# Changing a nanobody against an actinomycete substrate-binding domain

The surface this nanobody covers combines largely hydrophobic strands with loops carrying charged side chains. It belongs to the target, a substrate-binding domain-containing protein from Actinomycetes. All structures and outcomes here come from computed predictions, with no affinity measured.

Target sequence: MSGERAMRRLLERRPDVDAVLAASDQMAVGALGALRRAGRRVPDDVAVVGFDDAPVARQVRPRLTTVRQPAEDLGARLARELRACTGGRPNTERGVVLRTKLIIRESG

Starting binder: QVQLVESGGGLVQPGGRLRLSCAASGFTSPPHAAQWYRQSPGTERELVAAILRPLGLTDYGDSVKGRFTISRDNAKTTVYLEMNSLKPEDTATYYCSAYHGTRQYWGRGTQVTVSS

Co-folded model of the target and the binder:
Amino acid sequence: MSGERAMRRLLERRPDVDAVLAASDQMAVGALGALRRAGRRVPDDVAVVGFDDAPVARQVRPRLTTVRQPAEDLGARLARELRACTGGRPNTERGVVLRTKLIIRESG
Amino acid sequence: QVQLVESGGGLVQPGGRLRLSCAASGFTSPPHAAQWYRQSPGTERELVAAILRPLGLTDYGDSVKGRFTISRDNAKTTVYLEMNSLKPEDTATYYCSAYHGTRQYWGRGTQVTVSS
């Protein structure tokens, strides 16, 4: 549900988006579907990064680049929705880093 | 042809500093991720640092957090590893790696030796 619809709305608002950070791997999978229907290639046109390193991250194509948190850090993770990045610009800070692990695959 | 070339390795005293560079050529578009790995004889190659192109997300091996910084230039042709407060256990061959599409590419490595 939400990931695909959110991605479609994002494309309407920001057709120049070239990277998306999804709040979960499930939302990222929805985004992949919306991007495919819109004719956008992942990662070549739009990079997609998920969150959680759930089993689905290894099951989809392209396989999801994602972020894994240790179990003790899972509480109170603020809801992070799909966030658009243009021109490869992250947030200006060094990133809000908990003891997370970046799991690089093919999506982003 | 695609090529990753590391430079900047050498011999340095404990507590010293080095800056490694990885020059990328032959890619048709910027790689979406770049990484530094290291390997000592008899050990598995381990991740030292990673950076994603579009989001600027970084990650570091636990033993180097706070001492090493990965970065890249805006042209995305060179990736750097700033190494500070070097320790003997940082002695290793350091390899640059990059993802472009679904493929991972590797450099030949550069030696870093930390010794009195």

Residues are numbered sequentially along each chain, without an antibody numbering scheme. Each step changes the template, the best binder so far, and changes carry forward only where stated.

## Step 1: Leu52Ile/Thr102Gln

The binder's Leu52, in CDR2, rests against the target's Thr65, Leu102, Ile104 and Gly108, while its Thr102, in CDR3, meets target Glu106. Following Leu52Ile/Thr102Gln, how does predicted binding compare with the template's?

It is comparable, so the template stays. Ile52 keeps target Leu102 and Ile104, Gln102 keeps Glu106, and binder Leu57 gains target Val96. These contacts may offset those lost.

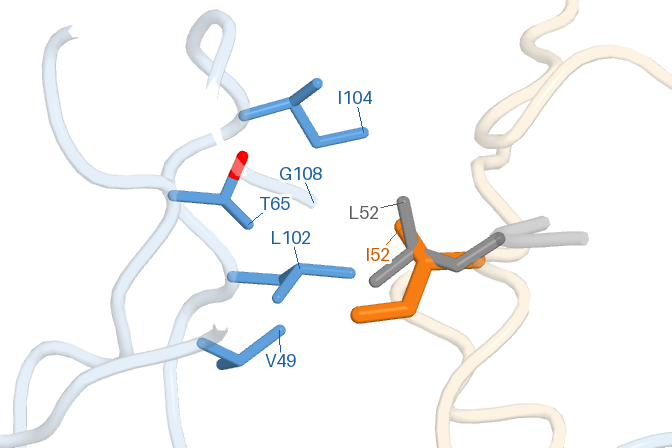
Leu52Ile near target Leu102 and Ile104, with the old side chain gray, the new one orange and target residues blue. Each close-up shows one of several predicted models, with close polar atoms joined by dashes; a bond that most other predictions lack is treated as absent in the text.

## Step 2: Asp59Glu

Asp59, in CDR2, touches the target's Lys101 and Leu102 and hydrogen-bonds to the latter's backbone. Does Asp59Glu strengthen predicted binding?

No, it weakens it, and the binder has no reliable placement. Glutamate preserves the charge, so its extra length is the likely problem.

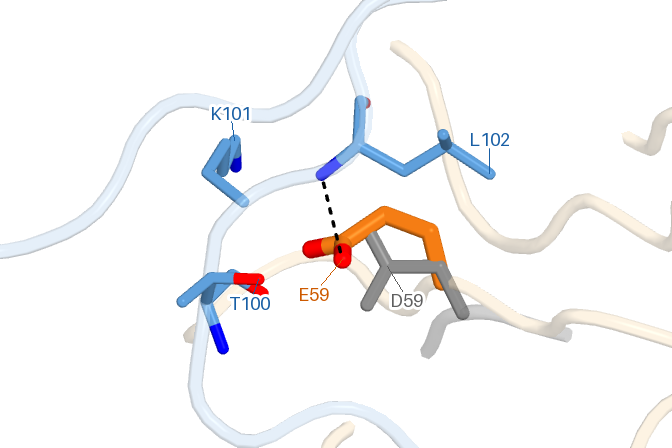
Asp59Glu beside target Thr100, Lys101 and Leu102.

## Step 3: His32Asp

His32, in CDR1, contacts the target's Pro43, Glu106 and Gly108, hydrogen-bonding to the glycine's backbone. Is complex formation predicted to be favored or disfavored by His32Asp?

Strongly disfavored, with no trustworthy pose. Losing the ring and placing a negative charge near target Glu106 may both hurt.

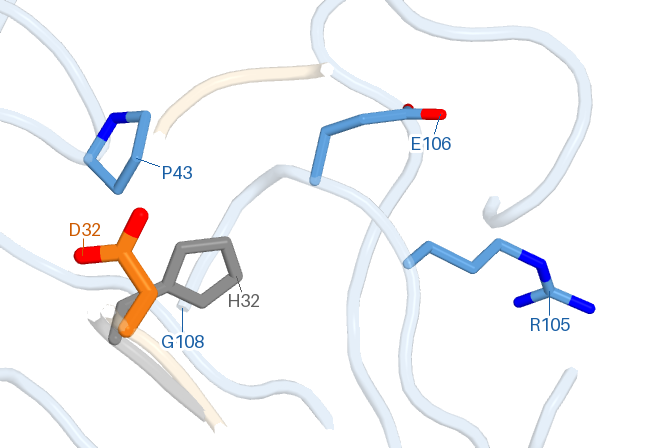
His32Asp, laid onto the template's pose, near target Pro43, Glu106 and Gly108.

## Step 4: Tyr99Leu/Gly101Pro

In CDR3, Tyr99 lies against target Ile104, and Gly101 grazes target Pro43, Asp44 and Glu106. What verdict do the predictions give Tyr99Leu/Gly101Pro?

Unfavorable: modelled binding goes down and the placement becomes uncertain. Either the missing aromatic ring or proline's constraint on the loop could be responsible.

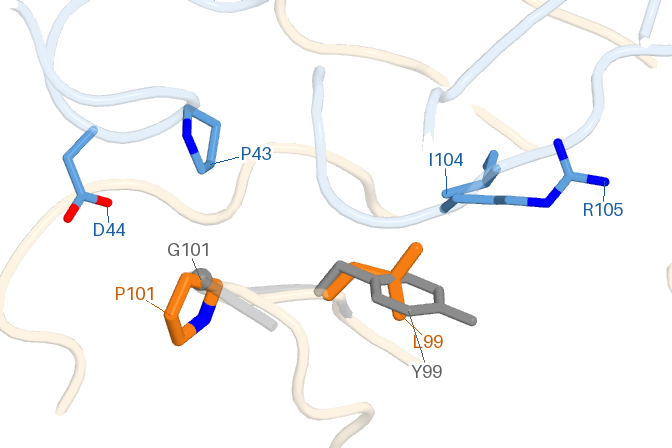
Tyr99Leu/Gly101Pro, laid onto the template's pose, near target Pro43, Asp44 and Ile104.

## Step 5: Asp59Phe

Asp59 offers a small polar group to the backbone of target Leu102. Does Asp59Phe send predicted binding up, down or nowhere?

Down, without a dependable pose. Phenylalanine's side chain cannot make that hydrogen bond, and its bulk apparently offers no compensation.

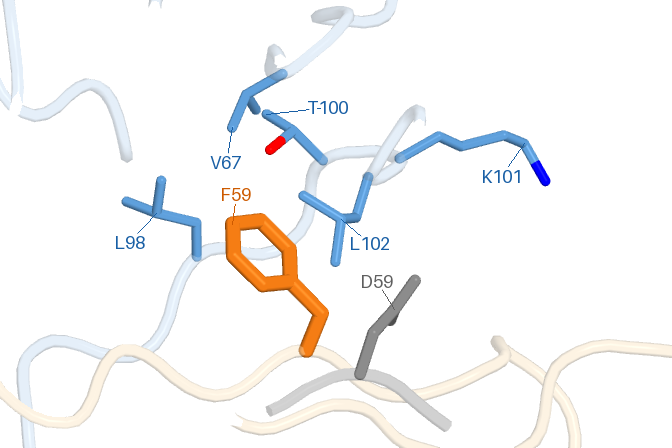
Asp59Phe near target Val67, Lys101 and Leu102.

## Step 6: His32Gln/Arg53Tyr

His32 sits by the target's Pro43, Glu106 and Gly108, while Arg53, in CDR2, only brushes target Asp18. Would ordering His32Gln/Arg53Tyr be expected to give a better binder?

No, a worse one, whose position the model cannot settle. The pair removes both histidine's ring and a positive charge near an acidic residue, and either loss might matter.

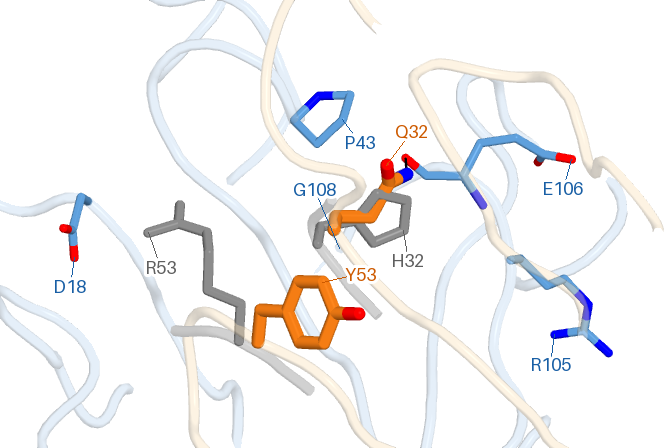
His32Gln/Arg53Tyr near target Asp18, Pro43 and Glu106.

## Step 7: Asp59Gly

Asp59 lies along the target's Lys101 and Leu102. With Asp59Gly removing its side chain, how does predicted binding compare with the template's?

It is worse, and the docking is unreliable. Since longer, bulkier and absent side chains all fall short, aspartate probably contributes a specific interaction.

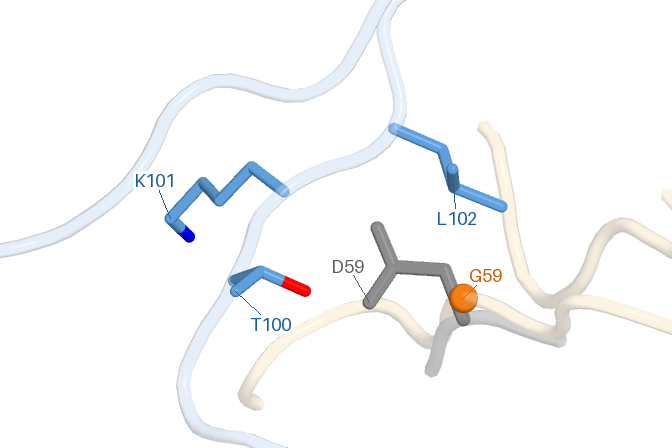
Asp59Gly beside target Lys101 and Leu102.

## Step 8: Leu55Phe

Leu55, in CDR2, touches the target's Leu21 and Cys85. Does Leu55Phe strengthen modelled binding?

Yes, and this variant becomes the template. The pose shifts, and Phe55 lies across target Ala19, Val20 and Leu21. A broad ring plausibly covers this hydrophobic strand better than leucine does.

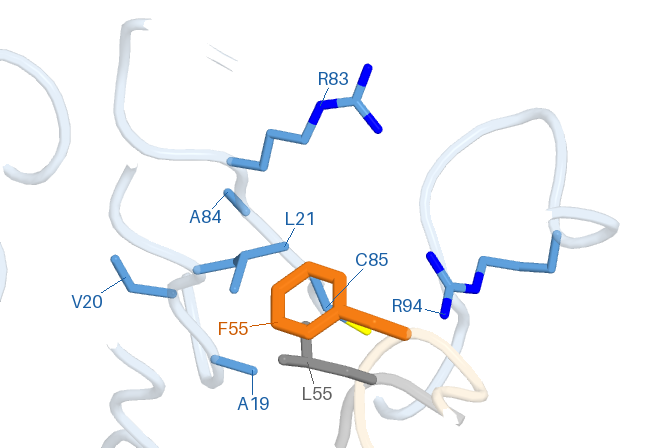
Leu55Phe near target Ala19, Val20, Leu21 and Cys85.

## Step 9: Leu52Ile

In the new template, Leu52 still contacts the target's Thr65, Leu102, Ile104 and Gly108. Do the predictions favor or disfavor complex formation with Leu52Ile alone?

Neither, so Leu52 stays. Ile52 retains target Leu102 and Ile104. As the pose moves, binder Arg53 bonds to target Pro43's backbone and binder Pro54 gains target Val49 and Gly108, but Phe55 loses target Ala19 and Val20. The trade seems even.

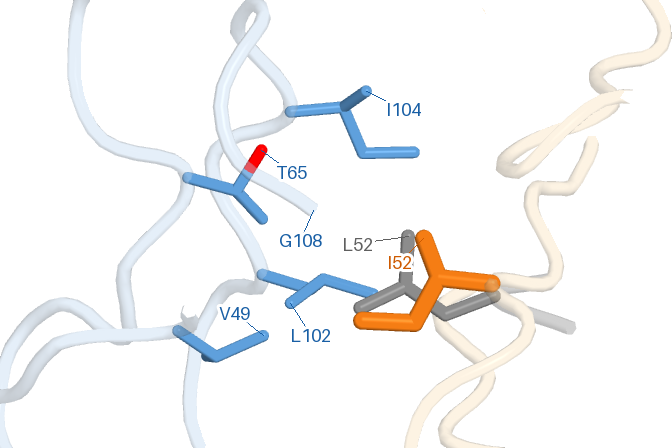
Leu52Ile near target Thr65, Leu102 and Ile104.

## Step 10: Leu57Met/Gly101His

Leu57, in CDR2, makes slight contact with target Leu102, as Gly101 does with target Pro43, Asp44 and Glu106. What is the computed verdict on Leu57Met/Gly101His?

Favorable: predicted binding rises, and both changes enter the template. Met57 settles against target Leu102, while His101 touches and hydrogen-bonds to target Asp44. Each suits its partner, one nonpolar and one acidic, but their contributions cannot be separated.

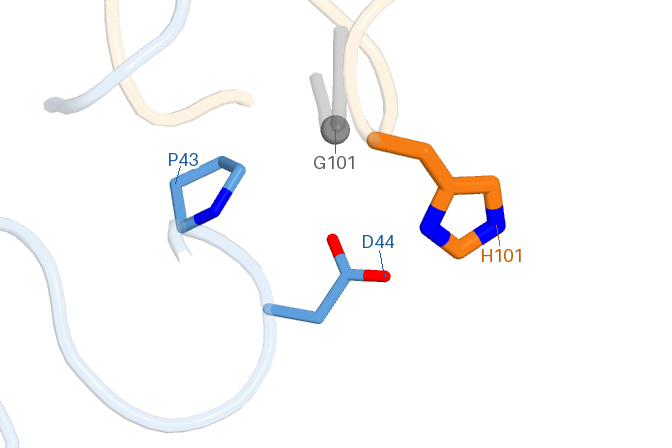
Gly101His beside target Pro43 and Asp44.

## Step 11: Leu52Tyr/Tyr99Leu

Leu52 sits among the target's Thr65, Leu102, Ile104 and Gly108, and Tyr99 now meets target Ile104 and Arg105. Is modelled binding up, down or flat with Leu52Tyr/Tyr99Leu?

Sharply down, with no credible placement. Tyrosine may crowd position 52, although Tyr99Leu, also present in step 4, could account for the loss.

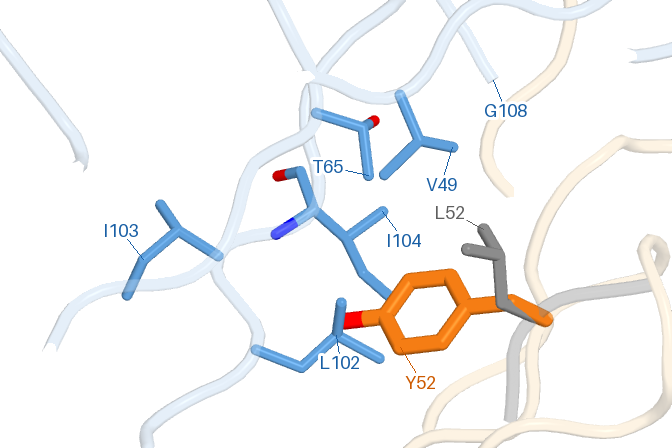
Leu52Tyr, laid onto the template's pose, near target Leu102, Ile104 and Gly108.

## Step 12: Tyr99Glu

Tyr99 spans the target's Ile104 and Arg105. Should ordering Tyr99Glu yield a better binder, according to the model?

No, a much worse one, lacking a reliable pose. This single change suggests that the ring's coverage of target Ile104 matters more than any attraction between glutamate and target Arg105.

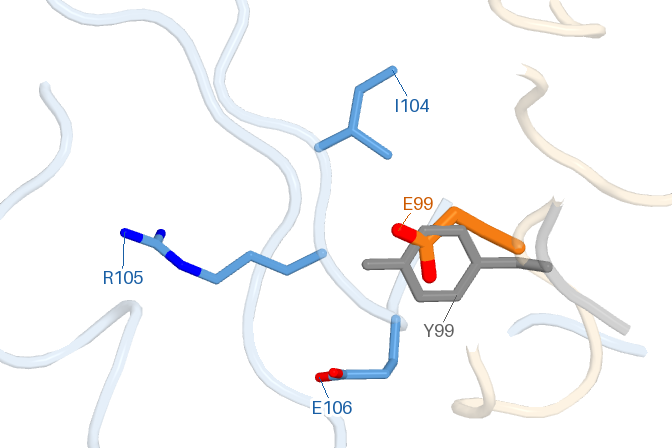
Tyr99Glu, laid onto the template's pose, near target Ile104, Arg105 and Glu106.

## Step 13: Leu52Glu/Phe55Asp

Leu52's partners include target Leu102 and Ile104, while Phe55 covers target Ala19, Val20 and Leu21. After Leu52Glu/Phe55Asp, how does expected binding compare with the template's?

It is far worse, and no convincing pose emerges. Burying carboxylates against nonpolar strands is probably costly, though neither change is tested alone.

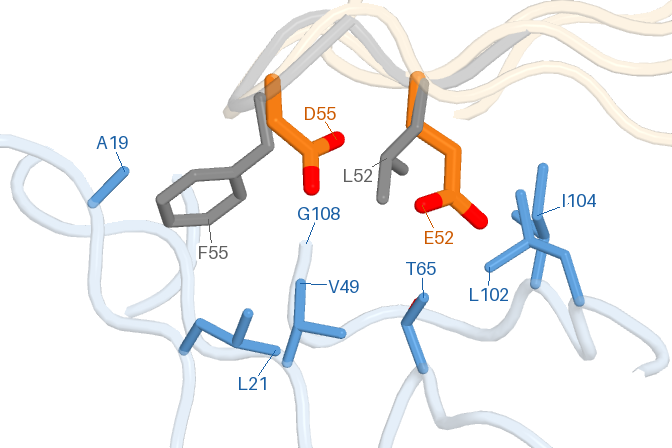
Leu52Glu/Phe55Asp, laid onto the template's pose, near target Ala19, Leu21, Leu102 and Ile104.

## Step 14: Asp59His

Asp59 still touches target Lys101 and bonds to target Leu102's backbone. Does Asp59His strengthen computed binding?

No, it weakens it greatly. His59 keeps those contacts and adds a hydrogen bond to target Thr100's backbone. However, the pose shifts, and despite some gains elsewhere, binder Ala33, Leu52 and Phe55 lose target Ile104, Thr65 and Val20, respectively. Aspartate may hold the binder in a better overall position.

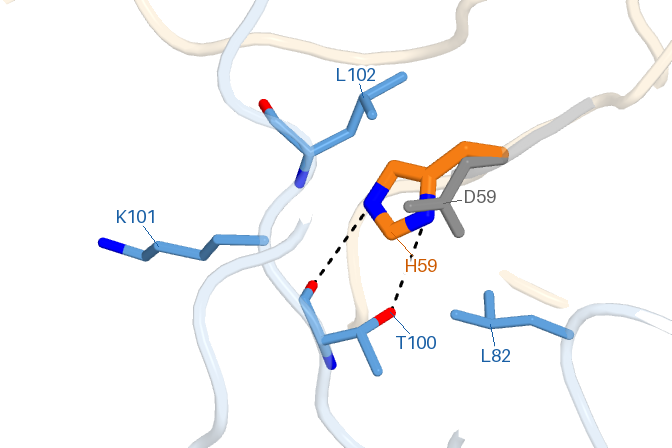
Asp59His near target Thr100, Lys101 and Leu102, with the old binder laid onto the new pose.

## Step 15: Pro54Ala

Pro54, in CDR2, rests on target Ala19. Is the modelled complex favored or disfavored by Pro54Ala?

Favored, and Ala54 joins the template. It only skims the target's Ala19, Ala47, Val49 and Gly108, so side-chain contacts do not explain the gain. Removing proline frees a backbone NH and may let the loop settle better.

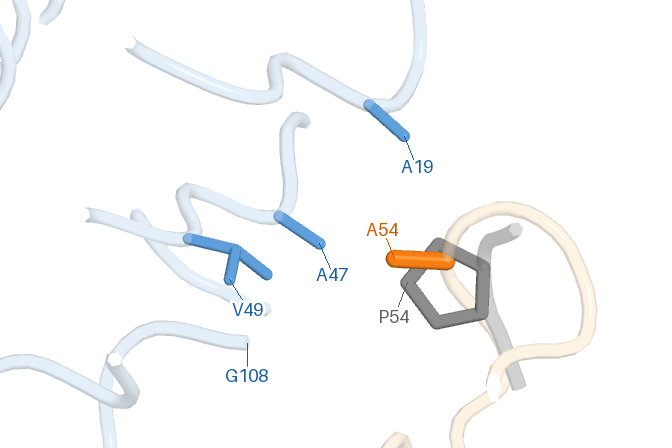
Pro54Ala near target Ala19, Ala47, Val49 and Gly108.

## Step 16: Arg53Gly/Tyr99Ile

Arg53 now hydrogen-bonds to the backbones of target Asp18 and Pro43, and Tyr99 covers target Ile104 and Arg105. What verdict does the model give Arg53Gly/Tyr99Ile?

Unfavorable, as predicted binding falls. Gly53 makes no lasting contact, Ile99 hardly reaches tyrosine's partners, and binder Gln35 loses target Ile104. Both shortened side chains may contribute.

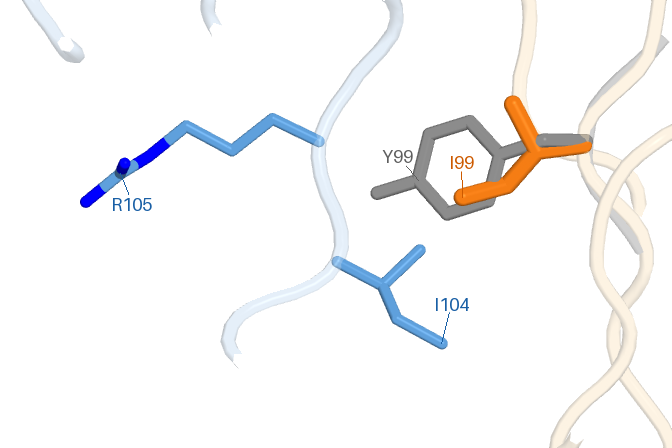
Tyr99Ile near target Ile104 and Arg105, with the old binder laid onto the new pose.

## Step 17: Leu52Ala/Gly56Gln

Leu52 contacts the target's Thr65, Leu102, Ile104 and Gly108, whereas Gly56, also in CDR2, has no consistent partner. Does predicted binding go up, go down or stay flat with Leu52Ala/Gly56Gln?

Up, and the template takes both changes. Ala52 touches the target only lightly, and Gln56 still lacks a partner. Binder Arg53, however, gains a salt bridge with target Asp18, contact with Pro43 and a hydrogen bond to Asp44's backbone, while binder His32 loses target Glu106 and Gly108. The pair may reseat CDR2 to Arg53's advantage, but neither change can be credited alone.

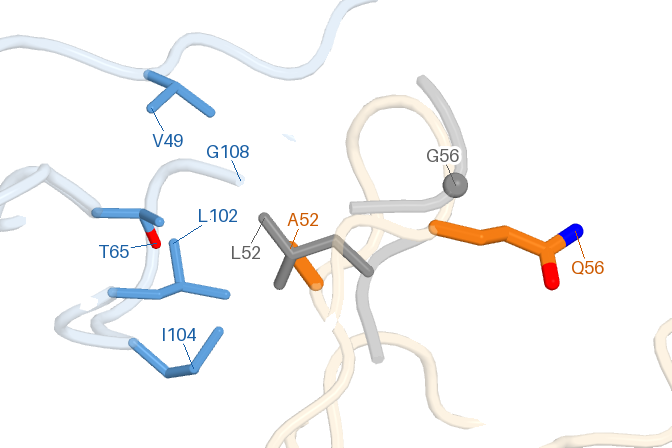
Leu52Ala/Gly56Gln, with target Thr65, Leu102, Ile104 and Gly108.

## Step 18: Ala54Ser/Tyr99Asp

Ala54 now shares a backbone-to-backbone hydrogen bond with target Gly108, and Tyr99 contacts target Ile104, Arg105 and Glu106. Would ordering Ala54Ser/Tyr99Asp give a better predicted binder?

No, a far worse one. Ser54 still bonds to target Gly108, but Asp99 scarcely reaches target Ile104. Although binder Asp59 gains a salt bridge with target Lys101, Arg53 loses its own with target Asp18. Step 12 makes the acid at position 99 the likelier cause, without clearing serine.

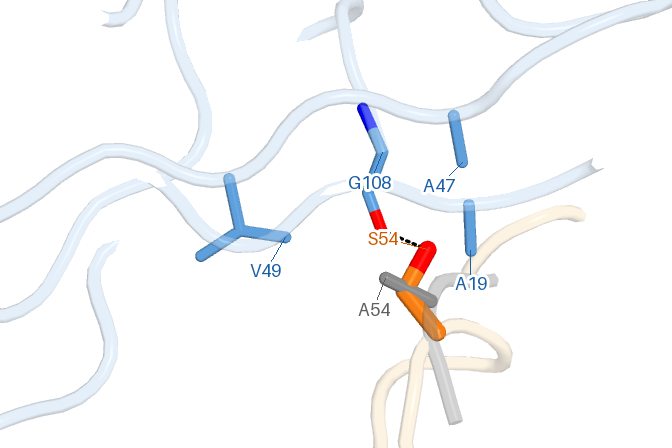
Ala54Ser near target Ala19, Ala47, Val49 and Gly108.

## Step 19: Ala52Ile/Ala54Pro

Ala52 lightly touches the target's Leu102, Ile104 and Gly108, and Ala54 bonds to that glycine through its backbone. Following Ala52Ile/Ala54Pro, how does modelled binding compare with the template's?

It is much worse. Ile52 presses on target Leu102 and Ile104, and Pro54 on target Ala19, Ala47, Val49 and Gly108. Yet position 54's backbone bond disappears, along with binder Arg53's bonds to target Asp18. The added bulk and proline's missing NH may together unseat the loop.

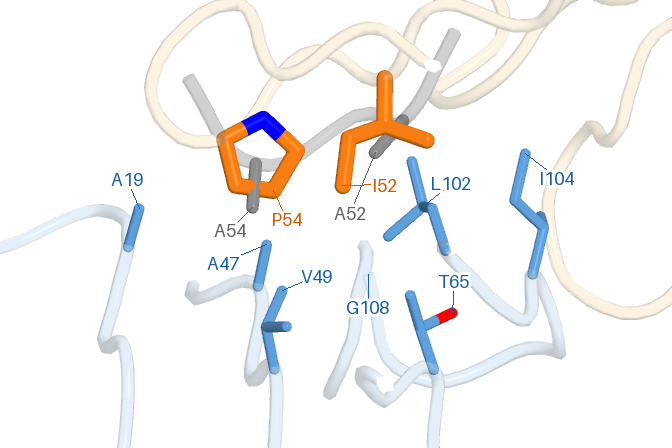
Ala52Ile/Ala54Pro near target Ala19, Val49, Leu102, Ile104 and Gly108.

## The design with Leu52Ala/Pro54Ala/Leu55Phe/Gly56Gln/Leu57Met/Gly101His

The template from step 17 is the best overall. Its interface is confidently modelled, and it is predicted to bind far better than the starting design.

Final binder: QVQLVESGGGLVQPGGRLRLSCAASGFTSPPHAAQWYRQSPGTERELVAAIARAFQMTDYGDSVKGRFTISRDNAKTTVYLEMNSLKPEDTATYYCSAYHHTRQYWGRGTQVTVSS

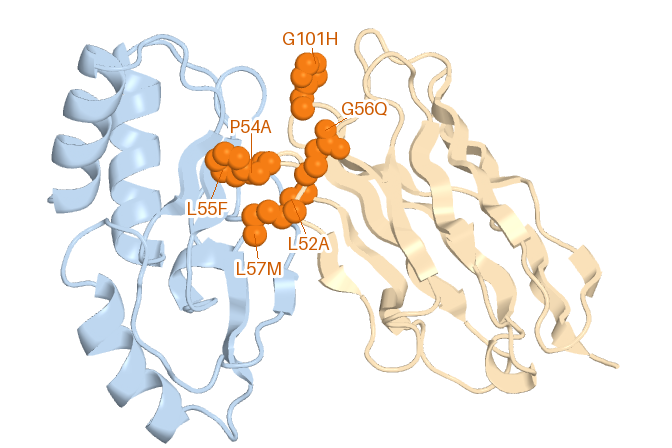
The whole final complex, with the target pale blue, the binder pale orange and side chains that differ from the start as orange spheres.

## What this target wants from a binder

The predictions favor aromatic cover for the hydrophobic strands: binder Phe55 over target Ala19, Val20 and Leu21, and binder Tyr99 over target Ile104 and the neighboring Arg105 and Glu106. The binder's Ala33, Gln35 and Ala50 also meet target Ile104, and its Met57 meets target Leu102.

Among polar contacts, they favor a short aspartate at binder position 59, facing target Leu102's backbone. The best model also uses binder Arg53 to reach target Asp18, Pro43 and Asp44, binder His101 to bond with target Asp44, and binder His32 to touch target Pro43. Alanines at binder positions 52 and 54 seem to let CDR2 approach target Gly108, though the evidence for Ala52 comes only from paired changes.

The predictions discourage replacing the binder's Asp59 or Tyr99, putting acids at its position 32 or against the nonpolar strands, and restoring its Pro54. Extra contacts appear to be worth little when they cost the surrounding loop its fit.